# Mutating a minibinder against FlgN

The target is the FlgN protein of Thermodesulfitimonas autotrophica.

Target sequence: MERCTRLIGLLEEESAVLKEIITVAEEEIEAFVNGDHARILKAAARQEELSGLLVNLEKERQVLQQQLEEELHLPKNCRLSDLPGALPVEFRGPLAELSQRLQKYASVLLLFQARLYFLIERALTVEETVARLLSRARLKNDYAVAPREVGLVNQSV

Starting binder sequence: DDDDDFEFSPYVVVRHRRRHNRRLLRRLVKYLGGEDSEELEELLEELDEAEDELDEEEEEEEEEEEE

Computed backbone of the complex, before any changes:
Amino acid sequence: MERCTRLIGLLEEESAVLKEIITVAEEEIEAFVNGDHARILKAAARQEELSGLLVNLEKERQVLQQQLEEELHLPKNCRLSDLPGALPVEFRGPLAELSQRLQKYASVLLLFQARLYFLIERALTVEETVARLLSRARLKNDYAVAPREVGLVNQSV
Amino acid sequence: DDDDDFEFSPYVVVRHRRRHNRRLLRRLVKYLGGEDSEELEELLEELDEAEDELDEEEEEEEEEEEE
Repeated sequence: MERCTRLIGLLEEESAVLKEIITVAEEEIEAFVNGDHARILKAAARQEELSGLLVNLEKERQVLQQQLEEELHLPKNCRLSDLPGALPVEFRGPLAELSQRLQKYASVLLLFQARLYFLIERALTVEETVARLLSRARLKNDYAVAPREVGLVNQSV
Repeated sequence: DDDDDFEFSPYVVVRHRRRHNRRLLRRLVKYLGGEDSEELEELLEELDEAEDELDEEEEEEEEEEEE
């Protein structure tokens, strides 16, 4: 069953990409905690690169999945959890292990997504508050500085 | 002028990319299936709803029509 072997290979690659995305998410969280903007942006760029790899792997996996569904007479959009029972016995163990591993990585990523959501929203709220305060301070400074600047500098332009 | 650049936040960029990653993760979780899949999808939806509530005044983020 060449399609089953290819599916396992694609899922192994997706697993490896997800594991790396988890590592990058950990780095991003640490960068947020330390207020390190350069590291935040670097981690975000790396995560975008990895997400692009995952999108491409998912496109290939979806095509292969449709071919398997036709070959095995399975319902359209069959899920990974449904596949082991429909496959030759030699593929059931590897697919079950991959399914469990991918579910673990998804759960870890969801946890990190929740932490990053909180960190990002807090940081944005602080920045908006600071921006509002700075805008109000500039308005007051313009009143206080404009009269003095004209009087003090007087034609120094 | 450098002070005005302080208002441009890398966090906005990261928030946008994080939403993209959540959508990708949701599609993967749906494929993986099982009872854990439904719980994970619900949690991802809850994160989207929480984020939308904070950004209700920022309709533009939803209308960027992420593809």

All structures and binding outcomes here come from computation, and none has been measured.

## K30Y and D36E

Is the binder weaker or stronger with K30Y and D36E? Neither, by prediction, so the starting sequence remains the working design. On the binder's first helix, Lys30 only brushes target Arg79, whereas Tyr30 rests against it and forms a hydrogen bond. On the second helix, Glu36 stays as marginal to target Gln103 as Asp36 is. An added hydrogen bond need not bring a net gain.

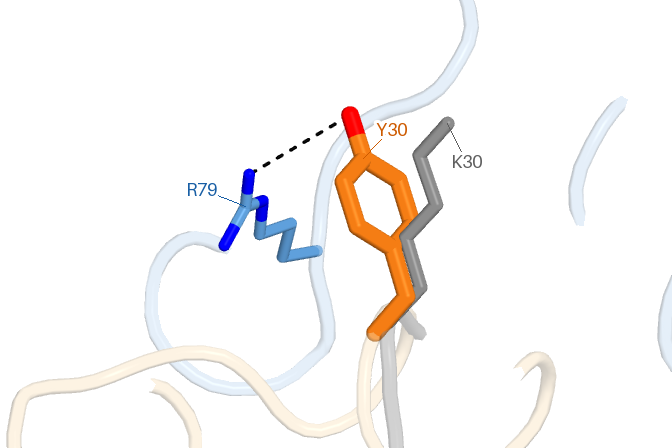
K30Y is shown beside target Arg79, with the old side chain gray, the new one orange and the target residue blue. Here and below, any dashes link polar atoms that lie close in one sampled model; some don't hold up in repeat predictions, and the text doesn't count them.

## L25D and G33A

Is the variant with L25D and G33A predicted to bind more strongly? No, it appears to bind more weakly, and it is set aside. Binder Leu25 sits against target Ala106 and Leu109, but Asp25 finds no lasting partner, and the binder shifts position. A charge probably suits this nonpolar patch poorly, although Ala33, in the loop between the binder's helices, may share the blame.

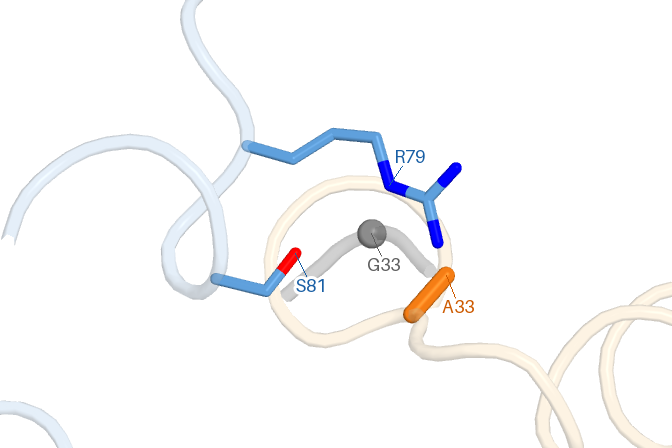
G33A is shown near target Arg79 and Ser81.

## V14I and R15L

Should we expect V14I and R15L to boost binding? No, expect no change; the working design stands. Binder Val14 contacts target Phe32 and Ile120, while the larger Ile14 makes only glancing contacts here. Binder Leu15 gives up the salt bridge from Arg15 to target Glu121 but lies against target Tyr117 and Ile120. Nonpolar contact may compensate for the lost charge pair.

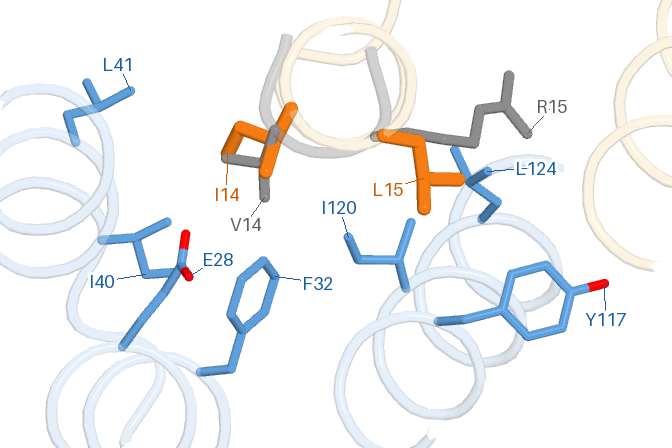
V14I and R15L are shown among target Glu28, Phe32, Ile40, Tyr117, Ile120 and Leu124.

## D3E and V29I

Would a variant with D3E and V29I bind better or worse than the working design? It is predicted to be about the same, and is not kept. Near the binder's N-terminus, Glu3 loses the salt bridge that Asp3 makes with target Arg138, which suggests that this bridge contributes little. Binder Ile29, like Val29, only grazes the target around Ala106.

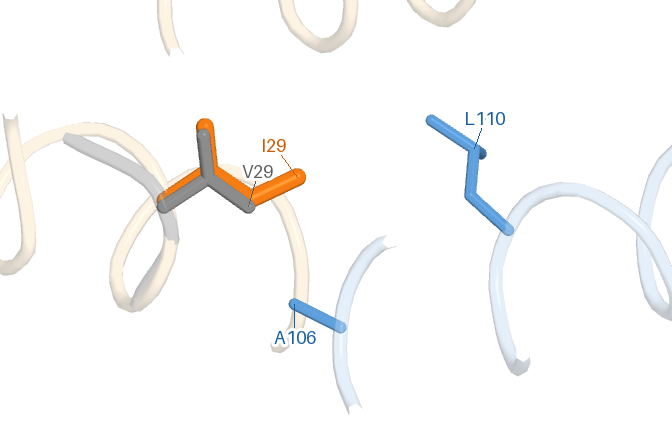
V29I is shown near target Ala106 and Leu110.

## Y11M and R17K

If the working design acquires Y11M and R17K, which way does binding move? Probably nowhere: the prediction stays flat, and neither mutation is adopted. Binder Met11 retains the contacts of Tyr11 with target Phe32, Ala123, Leu124 and Glu127, while losing His37 and Ile40. Binder Lys17 preserves the salt bridge to target Glu48. Each replacement seems to supply enough of the original chemistry, nonpolar bulk in one case and positive charge in the other.

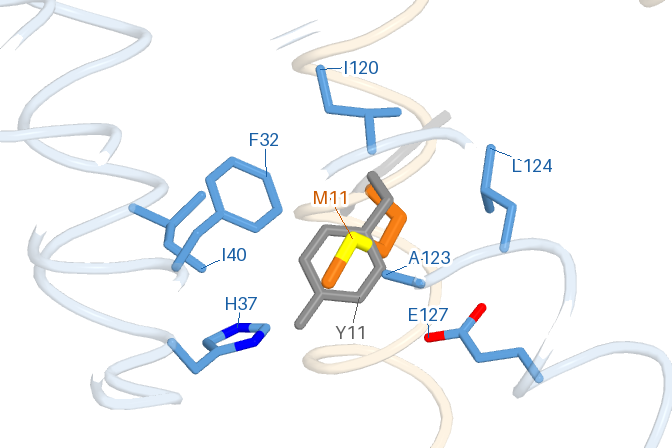
Y11M is shown with target Phe32, His37, Ile40, Ala123, Leu124 and Glu127.

## P10V and G33Q

Do P10V and G33Q make the binder weaker or stronger? Weaker, in the prediction, so both are dropped. Binder Val10 keeps the proline's contacts with target His37 and Leu41 and adds Ile40, while binder Gln33 reaches target Arg79. However, binder Ser9 loses its hydrogen bond to target Glu127, and binder Glu7 brings a like charge near that residue. Proline and glycine both shape the backbone, so replacing either could cost more than the new contacts repay.

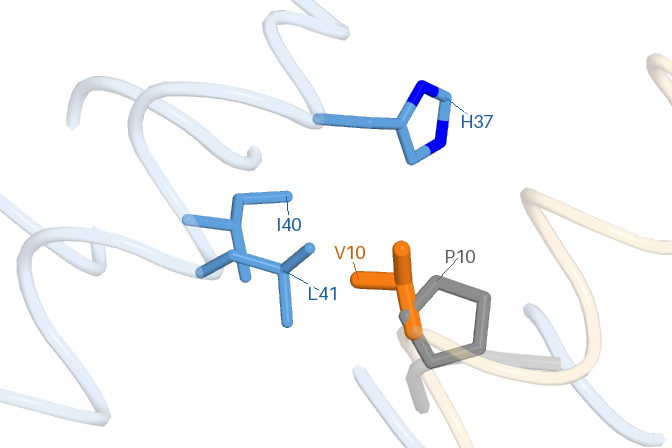
P10V is shown beside target His37, Ile40 and Leu41.

## K30Q and Y31E

Are K30Q and Y31E predicted to strengthen binding? No, they appear to weaken it, and the working design is unchanged. Binder Tyr31 lies against target Arg61, Gln65, Arg79 and Leu80, with a hydrogen bond to Gln65. Glu31 keeps the backbone bond to target Leu80 and gains a salt bridge to Arg61 and a hydrogen bond to Gln62, but the ring's broad contact is gone. That is the likelier cause, since binder position 30 remains peripheral.

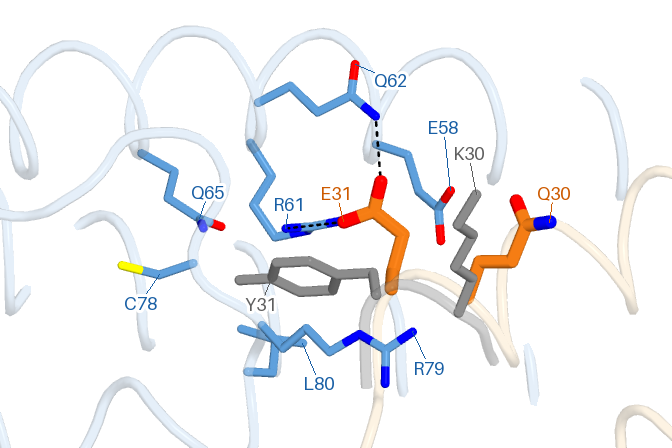
Y31E and K30Q are shown with target Arg61, Gln62, Gln65, Arg79 and Leu80.

## K30S and L43F

Is a boost to be expected from K30S and L43F? No change is predicted, and neither is carried forward. On the binder's second helix, Phe43 keeps the leucine's contact with target Leu110 and extends to Ala114. Binder Ser30, like the lysine, only skims target Arg79. Leucine appears to be large enough for position 43.

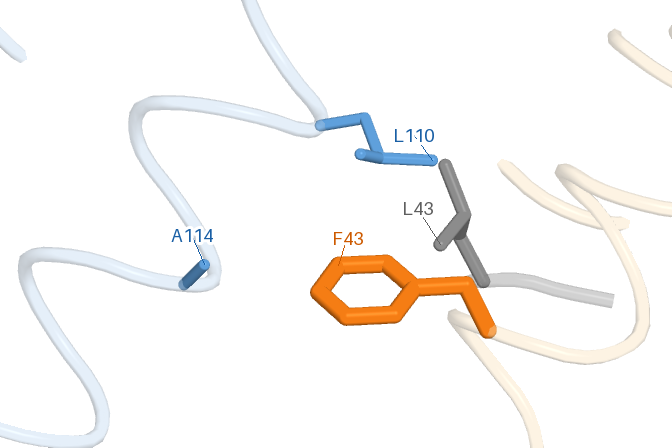
L43F is shown against target Leu110 and Ala114.

## V14I and R18G

Does a variant with V14I and R18G bind better or worse than the working design? Better: predicted binding improves, and this becomes the working design. Binder Ile14 keeps the valine's contacts with target Phe32 and Ile120 and adds Glu28, Ile40 and Leu116. Binder Gly18 gives up the arginine's contacts with target Leu116, Tyr117 and Ile120.

V14I brings no gain when paired with R15L, so context seems to matter. Removing the bulky Arg18 may let Ile14 settle into the nonpolar patch, but no step tests R18G alone.

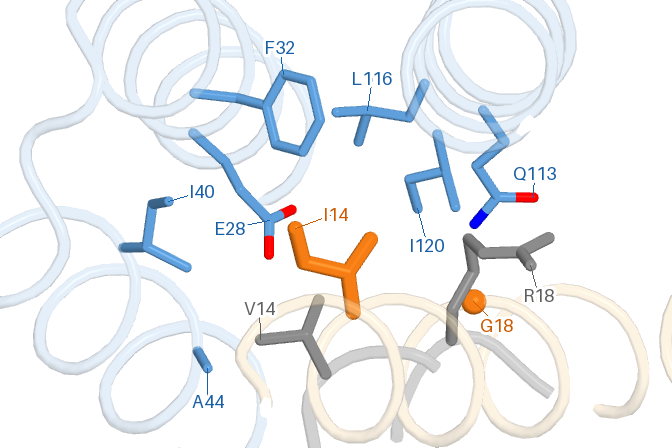
V14I and R18G are shown with target Glu28, Phe32, Ile40, Gln113, Leu116 and Ile120.

## H20S and Y31D

With H20S and Y31D added, in which direction would binding move? Downward, the prediction says, so they are left out. Binder Asp31 forms a salt bridge with target Arg61, but it loses the tyrosine's ring contacts and sits near the like charge of target Glu58. Binder Ser20 loses only the histidine's faint contacts with target Ser51 and Val55. As with Y31E, an acid seems a poor substitute for the ring.

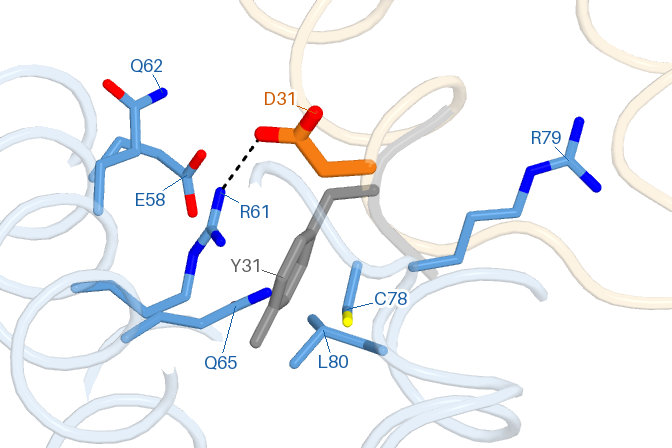
Y31D is shown among target Glu58, Arg61, Gln65, Arg79 and Leu80.

## L32T and G33H

Is binding weaker or stronger with L32T and G33H? Far weaker, as modelled, and the pair is rejected. Binder Leu32 nestles among target Leu80, Ser99, Leu102 and Gln103, and its backbone bonds to Ser81. The smaller, polar Thr32 offers just a backbone hydrogen bond to target Gln103. Binder His33 gains a hydrogen bond to target Ser107. Losing the leucine's fit is a plausible cause, as is losing the loop's flexible glycine.

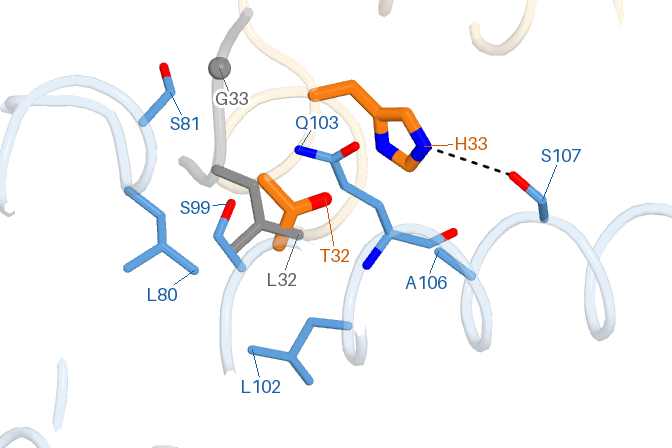
L32T and G33H are shown with target Leu80, Ser81, Ser99, Leu102, Gln103 and Ser107.

## Y11H and L25Q

Is the variant with Y11H and L25Q predicted to hold the target more tightly? No, it appears to bind more weakly, and it is not kept. Binder His11 retains only target Leu124 from the tyrosine's broad patch. Binder Gln25 trades the leucine's contacts with target Leu18, Ala106 and Leu109 for a hydrogen bond to Gln113. Both mutations bring more polar groups to largely nonpolar surfaces, and either could explain the decline.

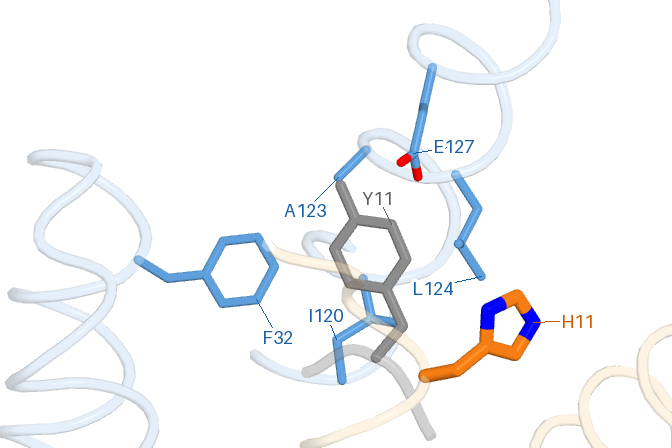
Y11H is shown near target Phe32, Ile120, Ala123, Leu124 and Glu127.

## E51A and E67Q

Should E51A and E67Q be expected to boost binding? Yes, a boost is predicted, and both join the working design. Binder Ala51 touches target Tyr117 just as Glu51 does, and the binder's terminal residue 67 has no stable contact in either form, so the direct contacts do not explain the gain. Elsewhere, binder Arg15 and Arg22 gain interactions with target Tyr117. Removing negative charge may also help near target Glu121.

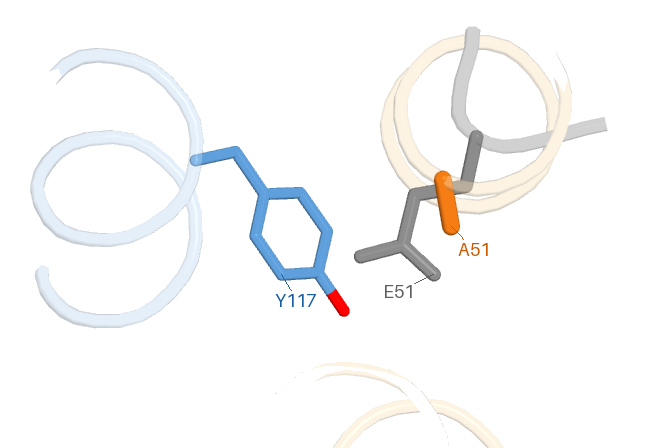
E51A is shown beside target Tyr117.

## R22L and E58Q

Does a variant carrying R22L and E58Q bind the target better or worse than the working design? Far worse: predicted binding drops sharply, and both mutations are discarded. Binder Arg22 lies along target Leu110, Gln113 and Tyr117 and hydrogen-bonds to the latter two. Leu22 cannot make those bonds and touches only target Gln113. Binder Gln58 gains a hydrogen bond to target Glu128, so the lost arginine network is the more likely cause.

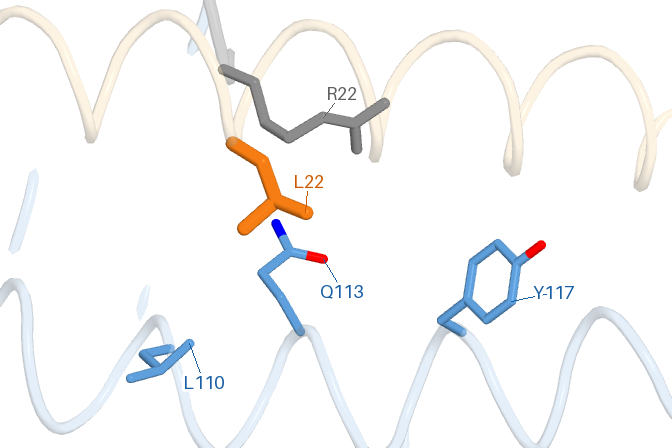
R22L is shown with target Leu110, Gln113 and Tyr117.

## K30W and G33T

If the working design takes on K30W and G33T, where does binding go? Steeply downward, by prediction, so neither is retained. Binder Lys30 and Gly33 touch the target only lightly beforehand, and the variant cannot be placed reliably enough to read its contacts. Position 30 accepts tyrosine and serine in earlier steps, whereas every pair that replaces Gly33 fares worse. This points toward the glycine without clearing the tryptophan.

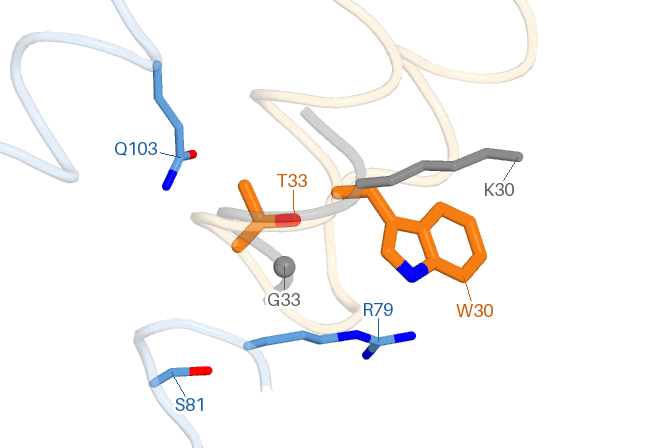
G33T and K30W are shown near target Arg79, Ser81 and Gln103.

## R17I and E61V

Is the binder weaker or stronger with R17I and E61V? Stronger, as computed, and both enter the working design. Binder Ile17 keeps the arginine's contacts with target Ala44 and Glu48 and adds Gln47. Binder Glu61 sits close to the like charges of target Glu127 and Glu128, while Val61 rests against both, and against Leu124, without that repulsion. Charge relief and a snugger fit may each contribute.

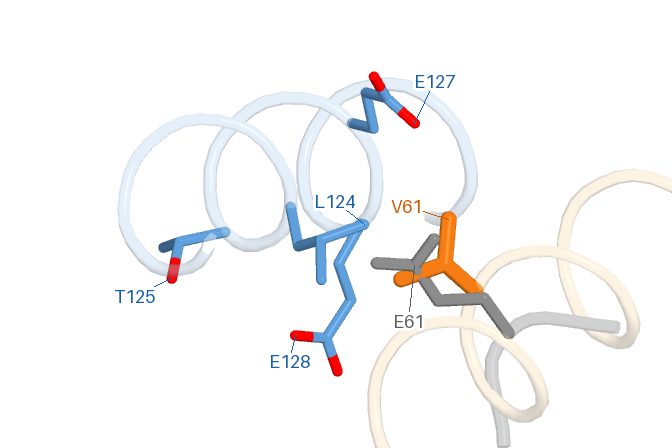
E61V is shown with target Leu124, Thr125, Glu127 and Glu128.

## I14K and Y31L

Is the variant with I14K and Y31L predicted to bind more strongly? No, it appears to bind far more weakly, and it is set aside. No dependable bound arrangement emerges, so any explanation rests on the old contacts. Binder Lys14 would bring a charge to the patch around target Phe32, Ile40, Leu116 and Ile120. Binder Leu31 would lack the tyrosine's ring and its hydrogen bond to target Gln65.

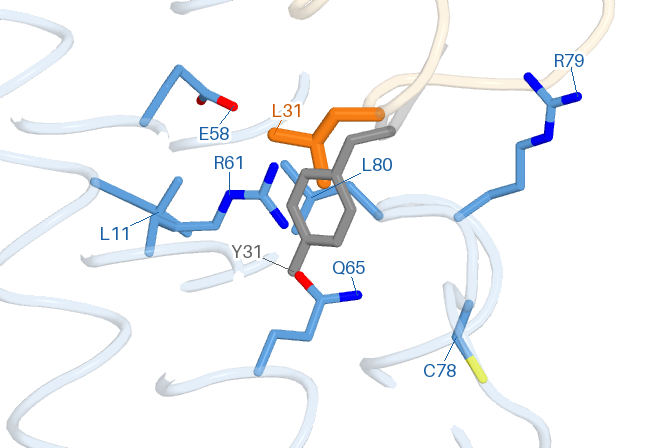
Y31L is shown among target Leu11, Arg61, Gln65, Arg79 and Leu80.

## The resulting design

The best design carries V14I, R18G, E51A, E67Q, R17I and E61V. It is predicted to bind far better than the starting sequence, and its interface is modelled with confidence.

Final binder sequence: DDDDDFEFSPYVVIRHIGRHNRRLLRRLVKYLGGEDSEELEELLEELDEAADELDEEEEEVEEEEEQ

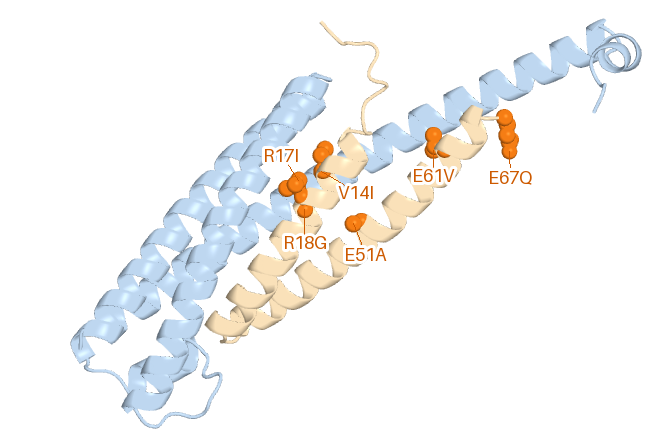
The whole final complex is shown with the target pale blue, the binder pale orange and the side chains that differ from the start as orange spheres.

## What FlgN wants from a binder

Because the mutations come in pairs, preferences at single positions are inferences. Along the binder's first helix, the predictions favor nonpolar bulk: tyrosine or methionine at 11, isoleucine at 14 together with glycine at 18, isoleucine at 17, and leucine at 25 and 32. They also favor side chains that combine broad contact with hydrogen bonding, namely Arg22 against target Gln113 and Tyr117, and Tyr31 against target Arg61 and Gln65.

On the binder's second helix, leucines at 43, 44, 47 and 54 cover the target from Leu110 to Glu121, and small uncharged residues are favored over glutamate at 51 and 61. Binder positions 3, 29 and 36 tolerate conservative changes, and 30 accepts tyrosine or serine.

The predictions argue against charged or polar residues at binder positions 14, 25 and 32, acids at 31, leucine in place of Arg22, and replacing the loop's Gly33. They also disfavor negative charge at binder position 61, which faces target Glu127 and Glu128.